Q: The target is a bacterial DNA methylase: MISSDLNQVLYDAPEWCIALIASRLHLVWIATVCGKLKSDFRYSNTLGWNTFPVPKFTDEQLEALSASARRILKCRYSHYPKTIADLYDPNKMPDDLRAVHKENDDLLESMYIGRPFRNDTERLETLFKLYAAKIKTLETASKKKKA

The starting minibinder is: SERRREFIKQMKKEMDKIFKKGKKLRKNGKMSDKEWREFEELYDNFEDAAKNGSDFEIAEKAQVFVMAFLEVKILR

In silico complex, binder last:
Amino acid sequence: MISSDLNQVLYDAPEWCIALIASRLHLVWIATVCGKLKSDFRYSNTLGWNTFPVPKFTDEQLEALSASARRILKCRYSHYPKTIADLYDPNKMPDDLRAVHKENDDLLESMYIGRPFRNDTERLETLFKLYAAKIKTLETASKKKKA
Amino acid sequence: SERRREFIKQMKKEMDKIFKKGKKLRKNGKMSDKEWREFEELYDNFEDAAKNGSDFEIAEKAQVFVMAFLEVKILR
């Protein structure tokens, strides 16, 4: 289940979780929907991390995401003694760090649609489709428990 | 504006949970003094964005803060 994989972040935080959290896909989801989905749905979800839709990753895909996370961290460490806050300041972010984040985004997005997304509108359209499917599954499970 | 207020409330709730988990890592010796100072700085940046920033800026600061937490948790 897509949402059950993200719920494991709080308990078991494998390296590939960093690639998801660091992605533009996750960023635009949080910026667009966090706190805003509650008014339209009655299901209690922890906002942000638990609502982000992901496909079921193969073991090969999870290893690729873990490798990408390690590339990001290695790039950040290469800029010592710059702080994390400085590295992610839009005015100070080094070009090589921007590049490894873009590579991470391209990799992750290919796992959704086989290519990078063209823009944030396309990102959100896909994420909402996956989210809607998740909500339908949760509604079905809830009805079974009541029955 | 009301949806924005709810957005900020929920983001603060989640970031506060993570900050508490970071405090626990610090107390258990799993976070260096440098890592703790950076973690605090990132949390403060999130709180500043929650007061003064756009929804996108708030999400950006939260993202960086969570990445820093996960890095410490995974590598320790």

A: Every structure and binding outcome here is a model's prediction, not a measurement.

Q: What does F7->Y do in the first trial?

A: It is predicted to be tolerated, without gain, so the starting design remains the parent. Phenylalanine rests on target C34. Tyrosine keeps that contact, reaches V33 and T46, and hydrogen-bonds to the I30 backbone, but added contacts need not bring a benefit.

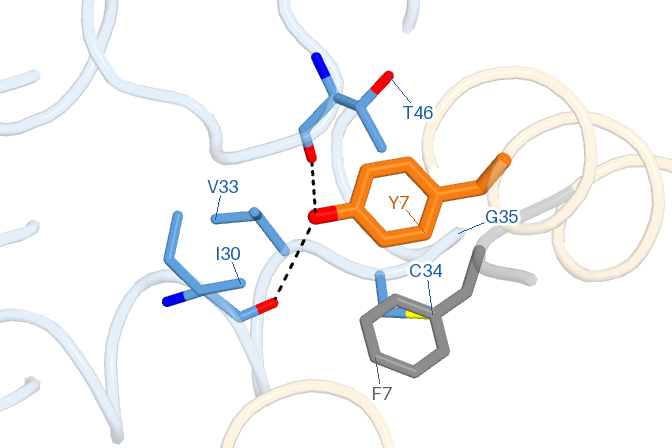
F7->Y near target I30, V33, C34 and T46, with the old side chain gray, the new one orange and target residues blue. Here and below, any dashes link polar atoms that lie close in one sampled model; the discussion ignores those that don't recur across predictions.

Q: And A59->L?

A: The modelled interface deteriorates sharply. Both side chains lie against target I30 and A31, while binder L70 loses contact with target I21. Leucine is probably too bulky here and shifts the third helix. A59 stays.

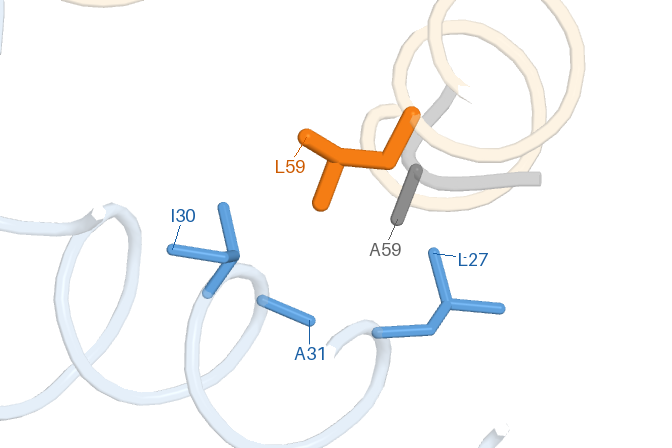
A59->L beside target L27, I30 and A31.

Q: How does M67->F fare?

A: It gives a poorer predicted binder and is dropped. Methionine touches target A22 and Y88. The ring adds I18, I72, L73, R76 and H101, but binder Q63 loses its hydrogen bond to the target's A22 backbone. A flexible chain may fit this hollow more easily.

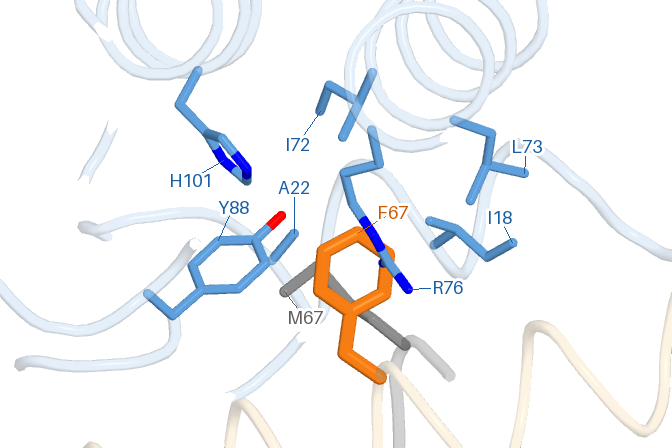
M67->F among target I18, A22, L73, R76 and Y88.

Q: What about K73->F with I74->Y?

A: The pair is expected to hurt badly and is discarded. Phenylalanine cannot make lysine's hydrogen bond to the target's Y11 backbone and finds no steady contact. Tyrosine keeps only target I18, where isoleucine also meets A13 and E15. Binder V66 and L70 both leave target I21. Either replacement could be responsible.

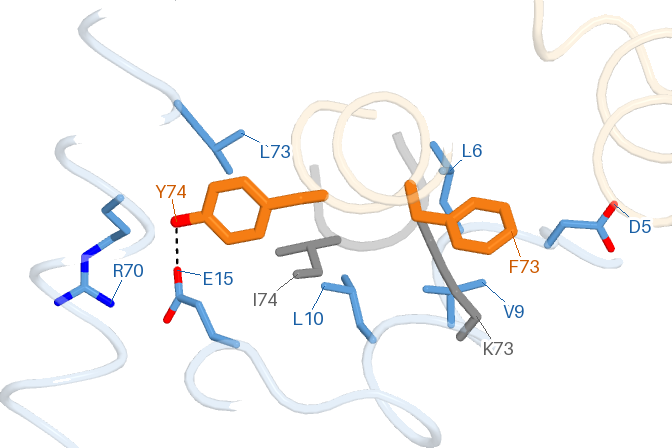
K73->F and I74->Y near target V9, L10 and E15.

Q: What comes of L42->M with L70->M?

A: Predicted binding is much weaker, so the parent stands. M42 still meets target I84 and A85, and M70 adds target C17 to I18 and I21. Binder E41 loses target A85, but these contacts hardly explain so large a decline.

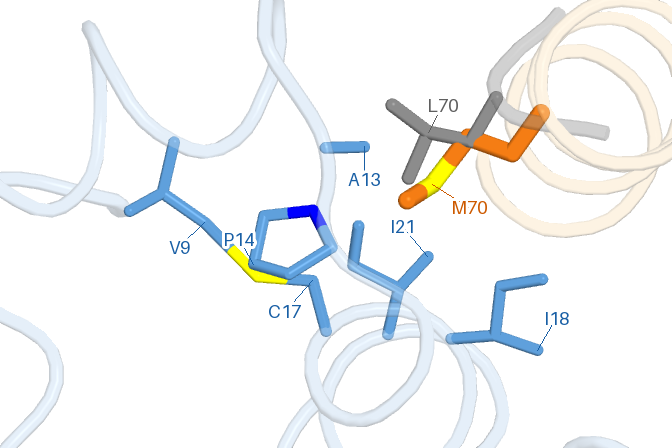
L70->M near target C17, I18 and I21.

Q: What does L75->Y do?

A: The modelled interface improves, and this design becomes the parent. Leucine only grazes target Y77, whereas tyrosine lies against target E15 and L73 and hydrogen-bonds to E15. A ring tipped with a hydroxyl seems to suit this partly greasy, partly acidic patch.

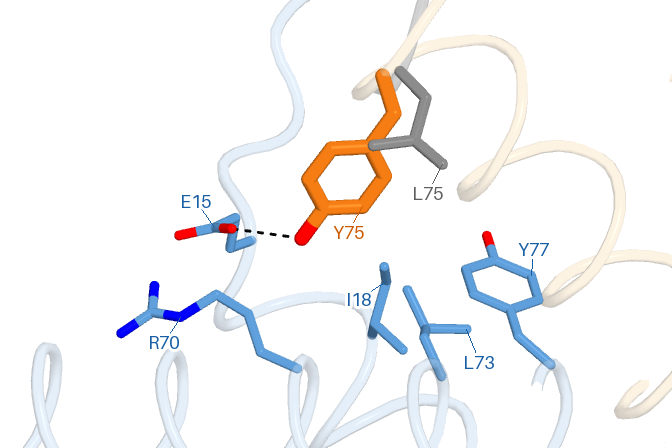
L75->Y near target E15, L73 and Y77.

Q: And E60->N?

A: Predicted binding is about the same, and the parent is retained. Glutamate leans on target L27, which the shorter asparagine scarcely reaches. Neither that contact nor the charge appears essential.

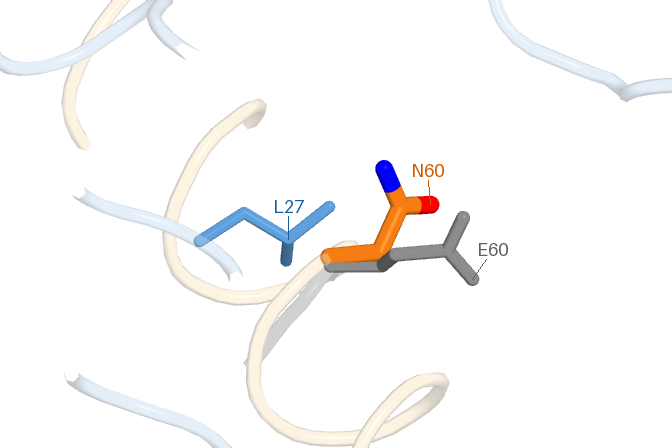
E60->N beside target L27.

Q: What happens with L70->M alone?

A: It is predicted to be tolerated, though it is not adopted. Methionine keeps leucine's contacts with target L10, I18 and I21 and adds C17, so either hydrophobic chain seems to serve. This casts suspicion on L42->M in the earlier pair, although the parent has since changed.

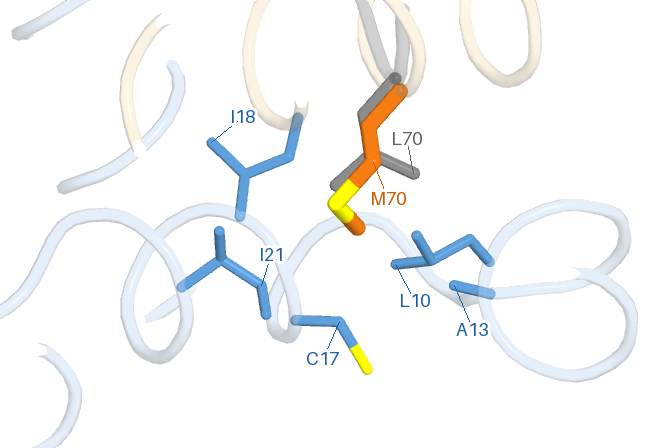
L70->M among target L10, C17, I18 and I21.

Q: How about Q10->E?

A: It is expected neither to help nor to hurt, so Q10 stays. Glutamine touches target N45 and glutamate has no steady partner, suggesting that the contact is dispensable.

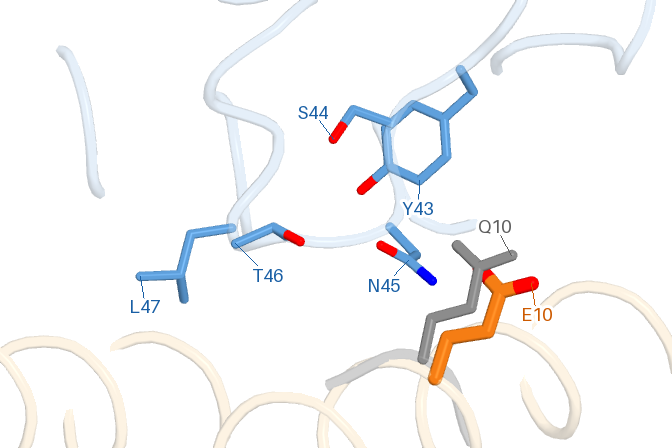
Q10->E near target S44, N45 and T46.

Q: What does F7->W bring?

A: The modelled interface holds level, and F7 remains. Tryptophan adds target I30 to the existing C34 contact. Given the tyrosine result, the site appears to accept different aromatic rings without rewarding size.

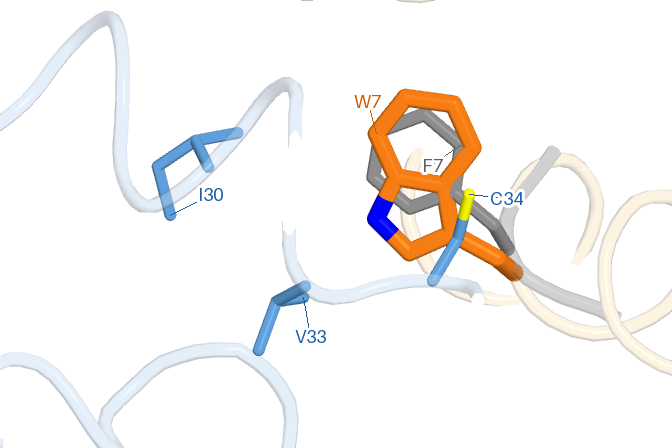
F7->W beside target I30, V33 and C34.

Q: And F56->I?

A: It is predicted to be neutral and is not carried forward. Phenylalanine covers target L27 and A31, while isoleucine touches only L27. A smaller hydrophobic group is apparently enough.

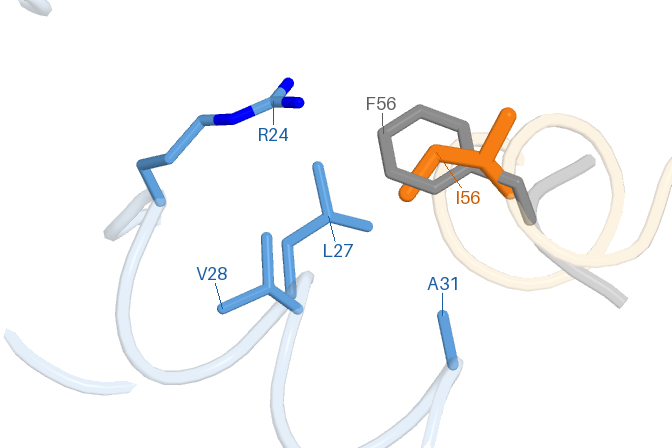
F56->I near target R24, L27, V28 and A31.

Q: What follows from E71->R?

A: This is predicted to be severely damaging, so E71 stays. Both residues touch target L73 and Y77 and hydrogen-bond to Y77. However, glutamate forms a salt bridge with target R76, where arginine brings positive charges together. Trading attraction for repulsion is the likely cause.

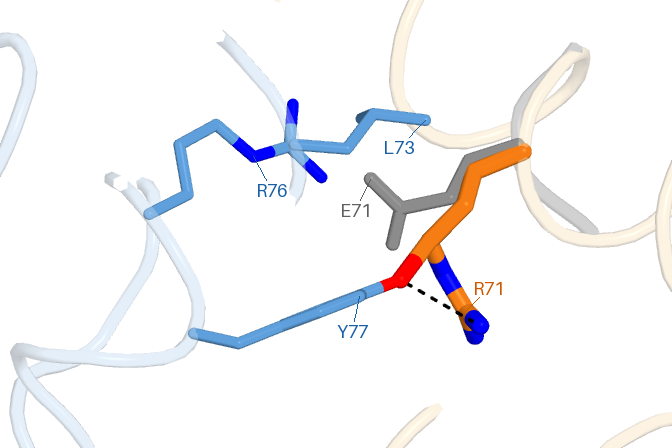
E71->R beside target L73, R76 and Y77.

Q: What about Q10->E with K17->A?

A: Predicted binding hardly moves, and the parent is unchanged. Position 10 again gives up target N45, and alanine loses lysine's contact with target N7. Binder E14 gains a hydrogen bond to the target's T46 backbone, so this edge may simply rearrange at little cost.

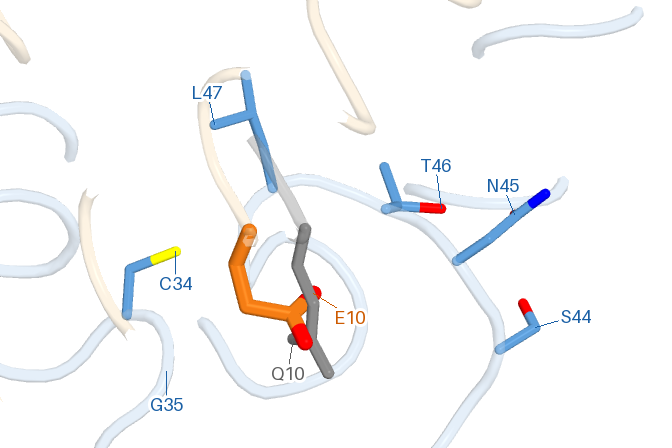
Q10->E near target G35, N45 and T46.

Q: How do E14->V and D55->R fare together?

A: The design is predicted to bind more tightly and becomes the parent. Valine exchanges a hydrogen bond to target N7 for nonpolar contact with L6 and W49. Aspartate only brushes target A31 in the outgoing parent, while arginine hydrogen-bonds to the backbone of A31, T32 and C34, at a helix end where carbonyls typically welcome donors. Binder K21 also gains a hydrogen bond to target Y11. Both replacements make chemical sense, but neither can be credited alone.

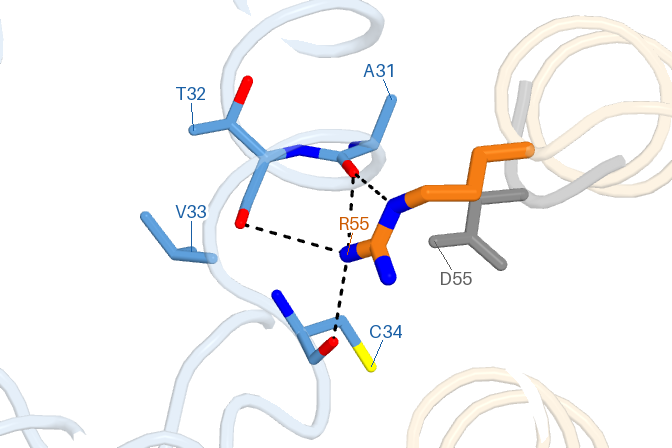
D55->R beside target A31, T32, V33 and C34.

Q: And M11->L with M67->E?

A: They are expected to hurt and are dropped. Leucine keeps target W49 but loses methionine's reach to I30 and C34. Glutamate keeps target A22 and gains a salt bridge with R76, yet gives up Y88 and H101. Binder K21, R55 and Q63 also lose hydrogen bonds. The new charge pair may not repay the lost packing, though the blame cannot be divided.

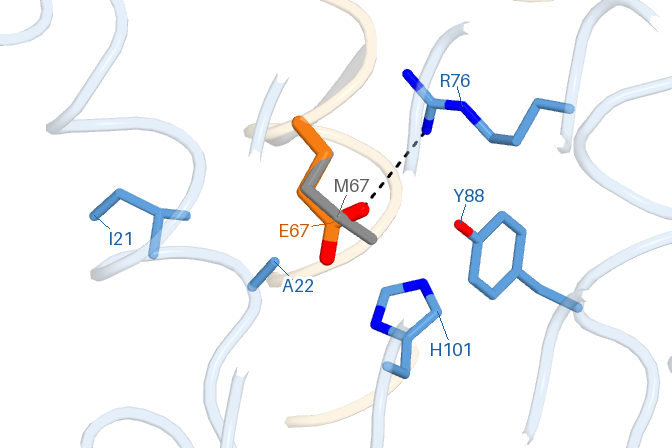
M67->E near target A22, R76, Y88 and H101.

Q: What is the effect of K17->E with R55->K?

A: The pair is predicted to be tolerated, and the parent stands. Position 17 skims target L10 either way. K55 lacks arginine's backbone hydrogen bonds and sits near the similarly charged target K36. Those bonds may therefore matter less than they appear to, which hints at a role for V14 in the earlier gain.

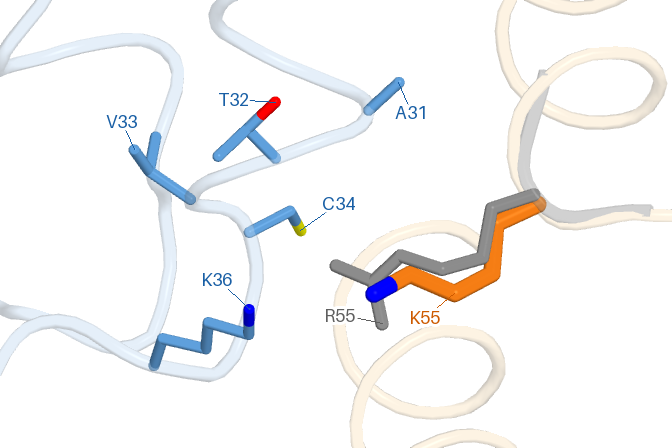
R55->K near target A31, T32, C34 and K36.

Q: What about I18->V with Y75->E?

A: The result is a poorer predicted binder, so neither is kept. Valine settles on target L10, which isoleucine barely reaches. E75 hydrogen-bonds to target Y77 but loses tyrosine's packing on E15 and L73 and its bond to E15. Since tyrosine is favored on its own, its removal is the likelier cause.

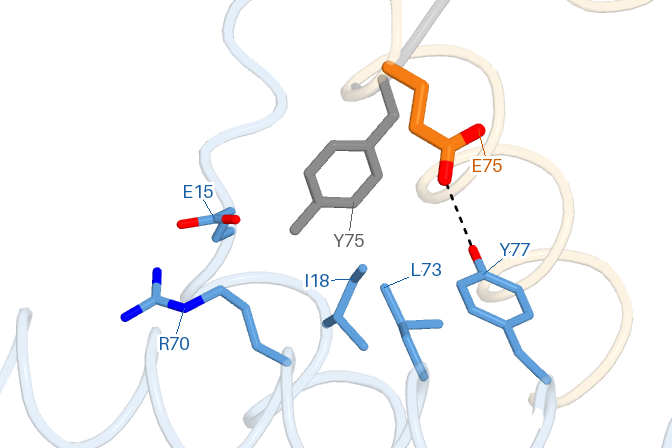
Y75->E near target E15, L73 and Y77.

Q: And F69->M with I74->M?

A: The modelled interface deteriorates, and the parent is kept. M69 loses phenylalanine's contact with target V9, while M74 retains isoleucine's partners, target A13, E15 and I18. Binder E71 also loses its hydrogen bond to target Y77. The missing ring or the more flexible chains could contribute, but the effects are not separated.

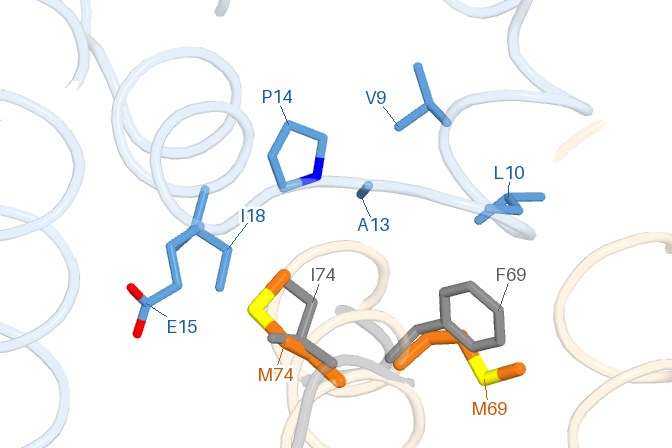
F69->M and I74->M near target V9, A13, E15 and I18.

Q: Which design is best overall?

A: The one carrying L75->Y, E14->V and D55->R. It is a far better predicted binder than the start, with a confidently modelled interface: SERRREFIKQMKKVMDKIFKKGKKLRKNGKMSDKEWREFEELYDNFEDAAKNGSRFEIAEKAQVFVMAFLEVKIYR

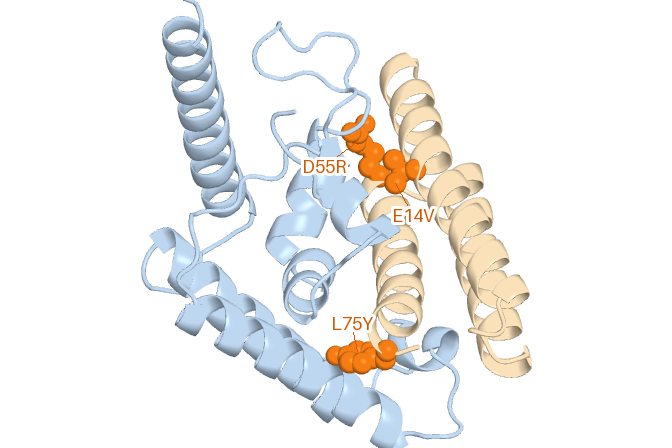
The final complex, with the target pale blue, the binder pale orange and side chains that differ from the start as orange spheres.

Q: What does this target want from a binder?

A: The predictions favor a closely fitted third helix. On the binder, that means a small residue at 59 against target A31, methionine at 67 against A22 and Y88, leucine or methionine at 70 against I18 and I21, an acid at 71 facing R76, and tyrosine at 75 reaching E15 and L73. Binder Q63, not itself varied, hydrogen-bonds to the target backbone.

With less certainty, since the evidence comes from pairs, they favor keeping binder M11 and V14 on target W49, L42 on I84 and A85, F69 on V9, K73 at the Y11 backbone and I74 on I18, with arginine or lysine at 55. Binder positions 7, 10, 17, 56 and 60 accept the alternatives tried.

The predictions disfavor bulk at binder position 59, phenylalanine at 67, positive charge at 71, and aromatic rings at 73 and 74 together. They reward fit and charge matching more than extra contacts.